# Mutating a minibinder against a bacterial MPN domain-containing protein

The target is an MPN domain-containing protein from bacteria.

Target sequence: MKKEVVKFIRLKQERIKIEGWEQLSASAISTPYDTVNLVEPFLKEADREMMLVIGLDTKNKPTVISIVAMGTLNQSTVSTREVFKPLLLSNSIRFIVVHNHPSGNTNPSKNDLKFTHKLKKAGDMMEIYLLDSIIYGDSIRSLLANDWGGIDIDKI

Starting binder sequence: SDAEEDLSPEERKVFRKIIIRNLRRILKKIMKEYGGGSKNEPKIRKAFRKRFRQVHAILDVDENKYDFDKIFAKHFAELS

Predicted structure:
Amino acid sequence: MKKEVVKFIRLKQERIKIEGWEQLSASAISTPYDTVNLVEPFLKEADREMMLVIGLDTKNKPTVISIVAMGTLNQSTVSTREVFKPLLLSNSIRFIVVHNHPSGNTNPSKNDLKFTHKLKKAGDMMEIYLLDSIIYGDSIRSLLANDWGGIDIDKI
Amino acid sequence: SDAEEDLSPEERKVFRKIIIRNLRRILKKIMKEYGGGSKNEPKIRKAFRKRFRQVHAILDVDENKYDFDKIFAKHFAELS
């Protein structure tokens, strides 16, 4: 029997049930694969680009999953308002973003790098820190995690 | 549009309280950086005003709906 409740914190009161949320959210996020395991059901069947934000508590346990952008992703479509509002409402202190490439290719575009940098800077100002920006496709690509080939987004 | 326009009055009330809580956390970090104390109050206040404006800009909310002087005075006193 399914009994999971997931807040999409747009304050429009939409709830999407996630099967197994209690078990999935009980463990800390340690690697990009932990993040993808949590959110893959939302991304696997997507017919367009979309971005999810995952909020994290002090123990790096998930607090919220929210869809924050859909369609072509760039600096104008990825809104800091839509990212940080659910993070504040869930009392998150760190976050991860994940977006898909329907083509399957996980190489980051210029737009991917630009909105990742925008979110990192906004996170520094909010004191809610961006831990990773992950591209989901035929594989996964971690943009920021050091042990996973991450880049220094501030130098780009 | 203002990020608060989509919110009911009750939701706005909660959202504003949460913003103020986040600002208090930011002030605490600023005070730790400067060492705290009343002698550093002008520098702390200036730094906090900058972050206050940045937070409101990131969230797309009207900072003029928040009383900076009242928020600063209350939290600075509590954290000192």
């Amino acid at each position: 029997m399914k009994k999971e409740v997931v807040k999409f914190i747009r304050l429009k009161q939409e709830r999407i049930k996630i099967e197994g949320w209690e078990q999935l959210s009980a463990s800390a996020i340690s690697t990009p694969y932990d993040t993808v395991n949590l959110v893959e059901p939302f991304l696997k069947e997507a017919d367009r680009e979309m971005m999810l934000v995952i909020g994290l508590d002090t123990k790096n346990k998930p607090t919220v999953i929210s869809i924050v952008a859909m369609g072509t992703l760039n600096q104008s479509t990825v809104s800091t308002r839509e990212v940080f509002k659910p993070l504040l409402l869930s009392n998150s202190i760190r976050f991860i973003v994940v977006h898909n490439h329907p083509s399957g290719n996980t190489n980051p575009s210029k737009n991917d790098l630009k909105f990742t940098h925008k979110l990192k800077k906004a996170g520094d100002m909010m004191e809610i820190y961006l831990l990773d920006s992950i591209i989901y496709g035929d594989s996964i690509r971690s943009l920021l995690a050091n042990d996973w080939g991450g880049i220094d987004i501030d130098k780009i | 549009s203002d990020a608060e326009e989509d919110l009911s009055p009750e939701e706005r009330k909660v959202f504003r309280k949460i913003i103020i809580r986040n600002l208090r956390r930011i002030l605490k970090k600023i005070m730790k950086e400067y060492g705290g104390g009343s002698k550093n109050e002008p520098k702390i206040r200036k730094a906090f005003r900058k972050r206050f404006r940045q937070v409101h800009a990131i969230l797309d909310v009207d900072e003029n709906k928040y009383d900076f002087d009242k928020i600063f005075a209350k939290h600075f006193a509590e954290l000192s």

All structures and binding outcomes described here are computed predictions, not measurements.

## 1. p.Leu59Tyr

The template, meaning the best design so far, is at first the starting binder. Its Leu59, in helix 2, rests against the target's Phe84, Leu88 and Met126. Compared with the template, does p.Leu59Tyr improve predicted binding?

Result: No, predicted binding declines sharply. The variant cannot be placed reliably on the target. This hydrophobic patch probably lacks room for tyrosine's ring and polar hydroxyl.

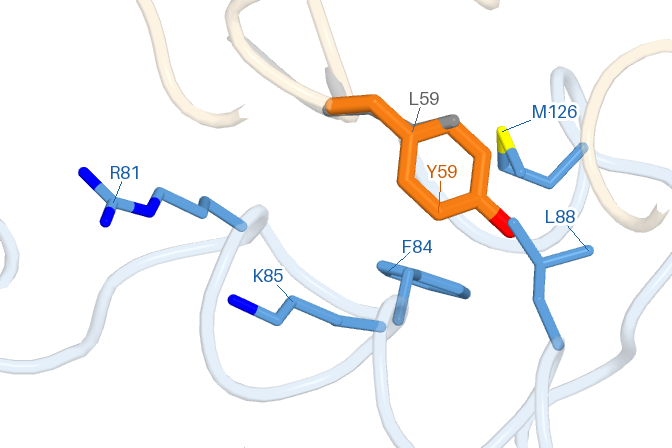
The p.Leu59Tyr variant is overlaid on the template's pose, with the old side chain gray, the new one orange, and target Arg81, Phe84, Lys85, Leu88 and Met126 blue. Each close-up shows one of several predicted models, with close polar atoms joined by dashes; a bond that most other predictions lack is treated as absent in the text.

## 2. p.Asn22Gly

Asn22, in the binder's helix 1, touches target Leu88 and hydrogen-bonds to the backbone of target Met126. Would p.Asn22Gly make a stronger or a weaker candidate?

Result: Much weaker, the prediction suggests. No dependable binding arrangement emerges. Glycine has no side chain to supply the hydrogen bond and also tends to destabilize helices, so either effect could contribute.

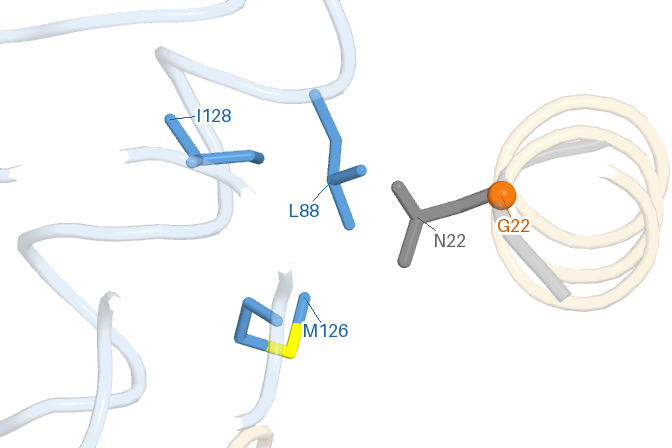
The p.Asn22Gly variant is overlaid on the template's pose beside target Leu88, Met126 and Ile128.

## 3. p.Ile58Gln

Ile58, in the binder's helix 2, nestles among target Phe84, Ala122, Met125 and Met126, while its backbone hydrogen-bonds with target Thr80 and Arg81. Does the p.Ile58Gln variant still hold onto the target as well in the model?

Result: No, it is predicted to hold on far less well, and its position becomes uncertain. The likely cost is burying a polar amide among nonpolar side chains that cannot satisfy its hydrogen bonds.

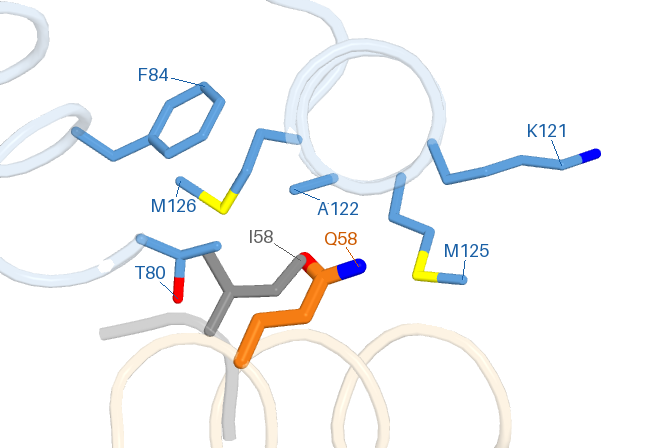
The p.Ile58Gln variant is overlaid on the template's pose among target Thr80, Phe84, Lys121, Ala122, Met125 and Met126.

## 4. p.Arg51Asn

From helix 2, binder Arg51 forms a salt bridge with target Glu127 and a hydrogen bond to the backbone of target Met125. What is the expected affinity change for p.Arg51Asn?

Result: A large predicted decrease, with no trustworthy picture of the complex. Asparagine is neutral, so it cannot form the salt bridge, and it is probably too short to reach the target's backbone.

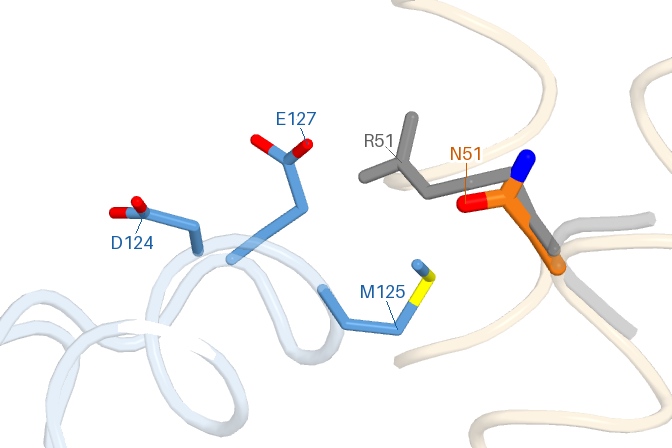
The p.Arg51Asn mutation is shown with target Asp124, Met125 and Glu127.

## 5. p.Val55Leu

Binder Val55, also in helix 2, sits against target Met126. Does the p.Val55Leu version improve on the template's predicted binding?

Result: No, predicted binding falls steeply. Leucine still meets target Met126, but binder Arg25 and Ile26 lose their contacts with target Glu127, including a hydrogen bond from Arg25 to its backbone. The larger side chain may keep helix 1 from seating properly, which suggests that size matters here even among hydrophobic residues.

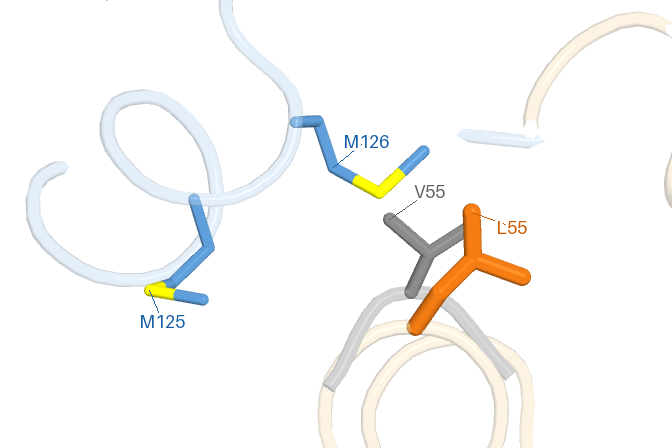
The p.Val55Leu mutation is shown with target Met125 and Met126.

## 6. p.Asp60Gln

Asp60, in the loop after the binder's helix 2, lies against target Arg81 and forms a salt bridge with it. Would p.Asp60Gln be a stronger or a weaker candidate?

Result: Neither; it is predicted to be about equivalent, and the template stays. Glutamine keeps touching target Arg81 without pairing charges. The salt bridge apparently adds little, as is common where water competes for charged groups.

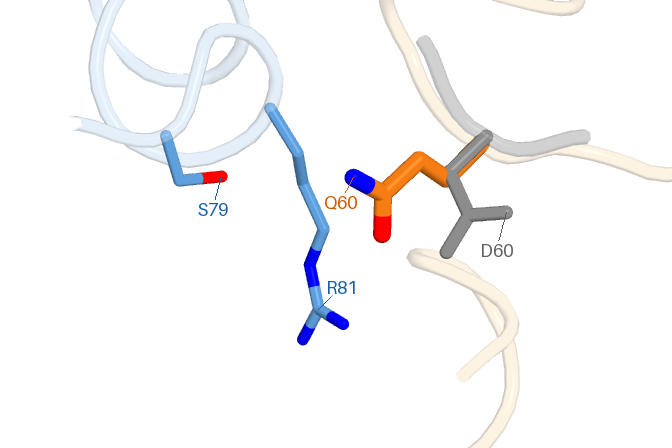
The p.Asp60Gln mutation is shown with target Ser79 and Arg81.

## 7. p.Asp60Gly

Glycine at binder position 60 removes altogether the aspartate side chain that pairs with target Arg81. Is the p.Asp60Gly variant expected to hold on as well as the template?

Result: Yes, about as well in the prediction, and the template keeps Asp60. Glycine makes no lasting contact with the target, so the side chain here seems dispensable.

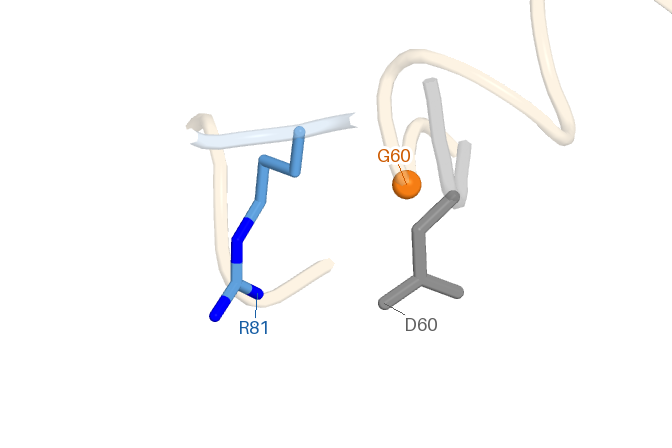
The p.Asp60Gly mutation is shown with target Arg81.

## 8. p.Ile26Val

Ile26, in the binder's helix 1, leans on target Glu127. What affinity change is expected for p.Ile26Val?

Result: A predicted increase, and this variant becomes the template. Valine, one carbon smaller, still touches target Glu127, while binder Ile18 loses contact with target Leu89. These contacts do not explain the gain.

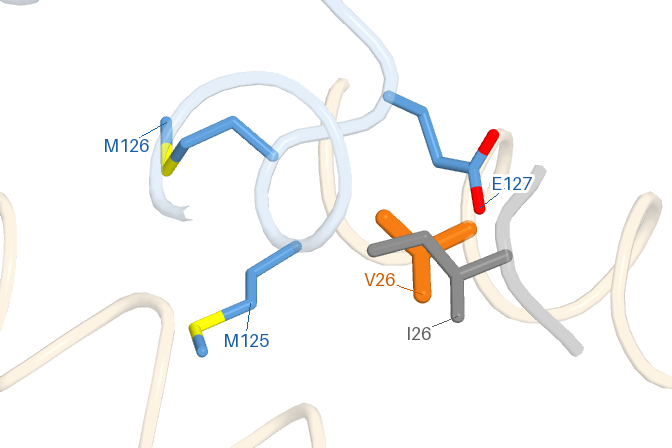
The p.Ile26Val mutation is shown with target Met125, Met126 and Glu127.

## 9. p.Phe15Tyr

Binder Phe15, in helix 1, lies along target Lys85. Compared with the template, does p.Phe15Tyr improve modelled binding?

Result: Yes, modelled binding improves, and Tyr15 joins Val26 in the template. Tyrosine keeps the contact with target Lys85 and also reaches Leu89 on the same target helix. The broader contact plausibly helps, and the hydroxyl may suit the partly polar surroundings of a lysine.

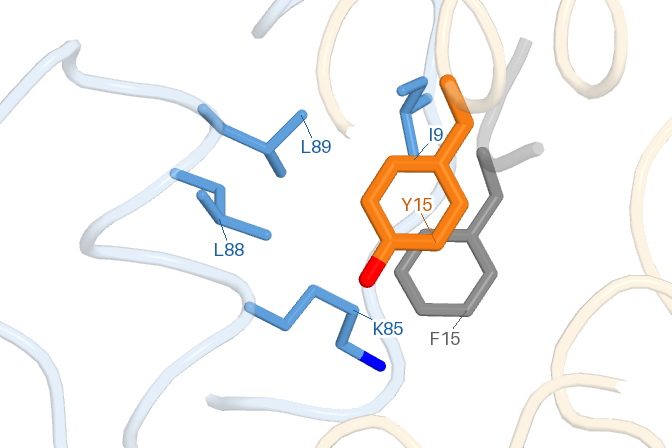
The p.Phe15Tyr mutation is shown with target Ile9, Lys85, Leu88 and Leu89.

## 10. p.Asp69Glu

Asp69, in the binder's helix 3, has no consistent contact with the target. Would p.Asp69Glu make a stronger or a weaker candidate?

Result: Neither; predicted binding is much the same, and the template is unchanged. Glutamate does not engage the target either. Keeping the same charge away from the interface presumably changes little.

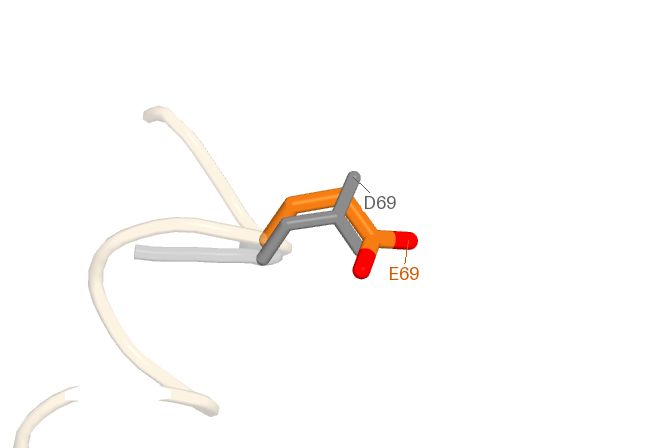
The p.Asp69Glu mutation is shown with no target residue near enough to draw.

## 11. p.Gln54Asn

Binder Gln54, in helix 2, rests on target Met125. Does the p.Gln54Asn variant still hold on as well in the model?

Result: No, its predicted hold is far weaker. Asparagine only grazes target Met125, and the binder shifts. Binder Tyr15 now meets target Leu88, but binder Asn22 loses both that residue and its hydrogen bond to target Met126, and binder Arg25 no longer lies against target Glu127. Glutamine's extra length may help set the position of both helices on the target.

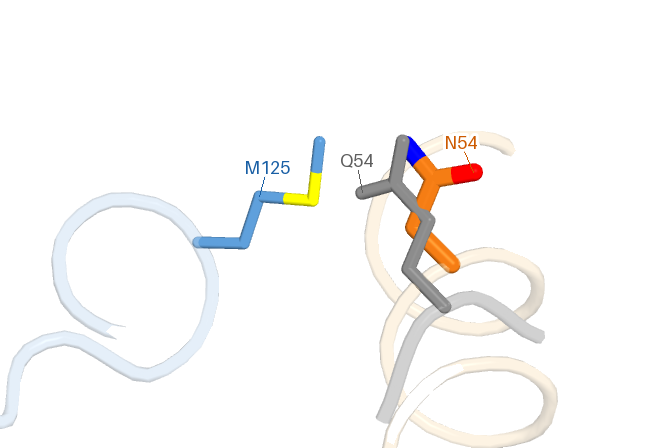
The p.Gln54Asn mutation is shown with target Met125.

## 12. p.Val14Ala

In the template, Val14 of helix 1 touches Val5, near the target's N terminus. What is the expected affinity change for p.Val14Ala?

Result: None to speak of is predicted, so Val14 stays. Alanine has no persistent target contact, which suggests that this hydrophobic touch contributes little.

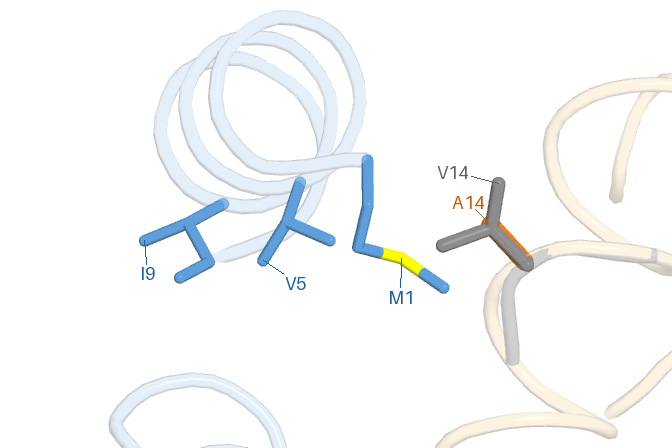
The p.Val14Ala mutation is shown with target Met1, Val5 and Ile9.

## 13. p.Ile18Tyr

Binder Ile18, in helix 1, contacts target Leu88. Does the p.Ile18Tyr version have better predicted binding than the template?

Result: No, predicted binding is on a par, and the mutation is not kept. Tyrosine touches target Leu88 and Leu89, binder Tyr15 gains target Leu88, and binder Asp6 forms a salt bridge with target Arg81. The added contacts bring no net benefit, perhaps because fitting in the ring has its own cost.

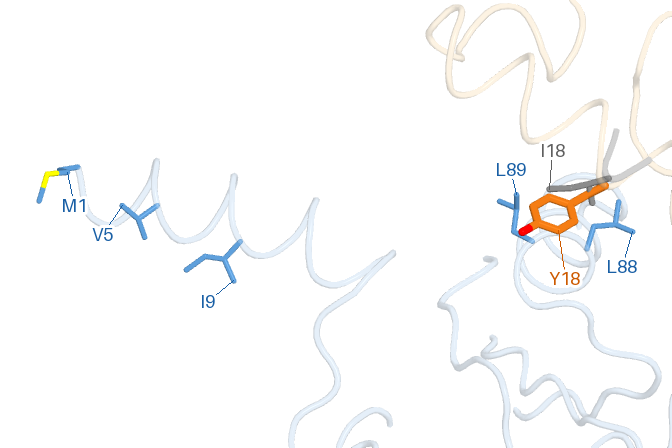
The p.Ile18Tyr mutation is shown with target Met1, Val5, Ile9, Leu88 and Leu89.

## 14. p.Ile18Ala

Alanine trims the same binder side chain, which contacts target Leu88, to a methyl group. Would p.Ile18Ala be a stronger or a weaker candidate?

Result: Stronger, by the prediction, and Ala18 enters the template. Alanine still touches target Leu88, and binder Tyr15 now does too. That new contact cannot be the whole explanation, since p.Ile18Tyr also produces it. Alanine may allow it without extra bulk, while also favoring the helix.

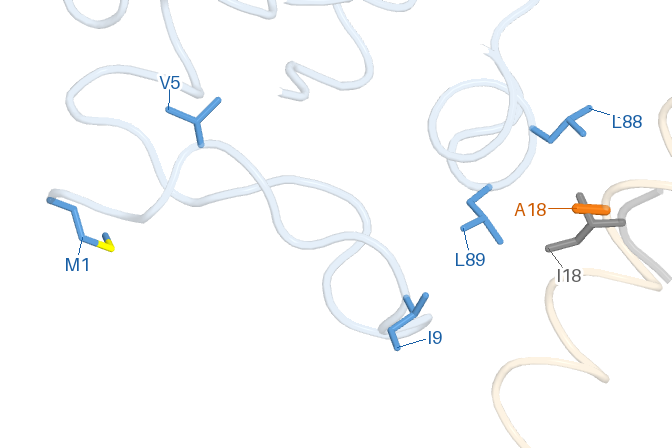
The p.Ile18Ala mutation is shown with target Met1, Val5, Ile9, Leu88 and Leu89.

## 15. p.Val26Ile

Binder Val26 touches target Glu127, and this mutation restores the original isoleucine in helix 1. Is the p.Val26Ile variant expected to hold on as well as the template?

Result: Yes, about as well in the model, and the template keeps Val26. Isoleucine makes the same contact. Valine's earlier advantage does not show with Tyr15 and Ala18 present, so it may depend on the rest of the helix.

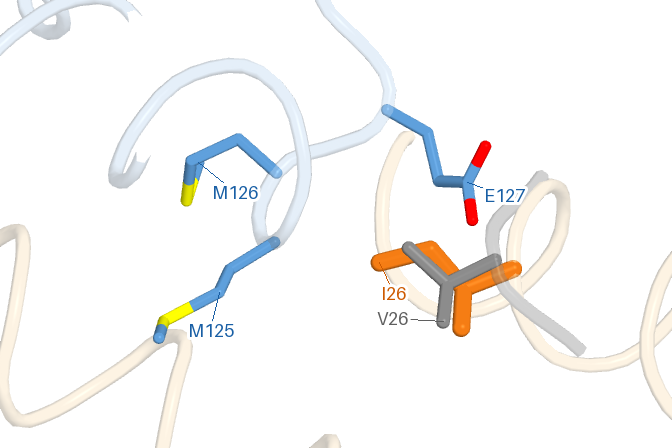
The p.Val26Ile mutation is shown with target Met125, Met126 and Glu127.

## 16. p.Arg25His

Arg25, in the binder's helix 1, lies against target Glu127 and hydrogen-bonds to its backbone. What affinity change is expected for p.Arg25His?

Result: Essentially none is predicted, and Arg25 stays. Histidine preserves both interactions, although binder Lys29 loses a hydrogen bond to target Tyr129. Reaching the target's backbone seems to matter more here than carrying a full positive charge.

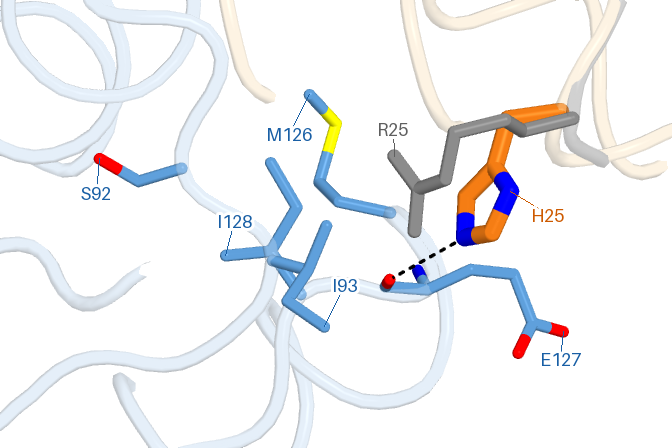
The p.Arg25His mutation is shown with target Ser92, Ile93, Met126, Glu127 and Ile128.

## Which design comes out best?

The best design carries p.Phe15Tyr + p.Ile18Ala + p.Ile26Val. It is predicted to bind far better than the starting binder, and its interface is modelled with confidence.

Final binder sequence: SDAEEDLSPEERKVYRKAIIRNLRRVLKKIMKEYGGGSKNEPKIRKAFRKRFRQVHAILDVDENKYDFDKIFAKHFAELS

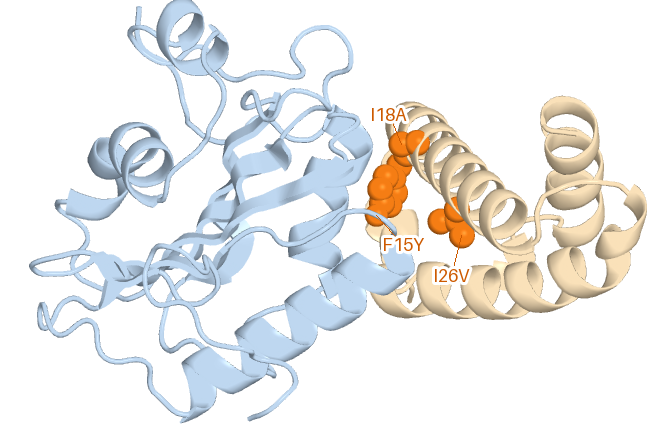
The whole final complex is shown with the target pale blue, the binder pale orange, and the side chains of p.Phe15Tyr + p.Ile18Ala + p.Ile26Val as orange spheres.

## What does this target want from a binder?

The predictions favor closely fitted aliphatic side chains on the target's hydrophobic patch of Phe84, Leu88, Ala122, Met125 and Met126. Binder Val55, Ile58 and Leu59 supply them. Around this core, the predictions favor polar residues with enough reach: binder Asn22 for the backbone of target Met126, binder Arg51 for target Glu127 and the Met125 backbone, and binder Gln54 to lie on target Met125.

The predicted gains come from the binder's helix 1, with tyrosine at 15 spanning target Lys85, Leu88 and Leu89, and alanine at 18 beside it. Valine at 26 helps in the starting binder, though isoleucine matches it in the final one. Binder positions 14, 25, 60 and 69 tolerate the substitutions tried.

The predictions argue against added bulk at binder positions 55 and 59, a polar side chain at 58, and shortening at 22, 51 or 54. At positions 55 and 54, a difference of a single carbon is enough for a large predicted loss.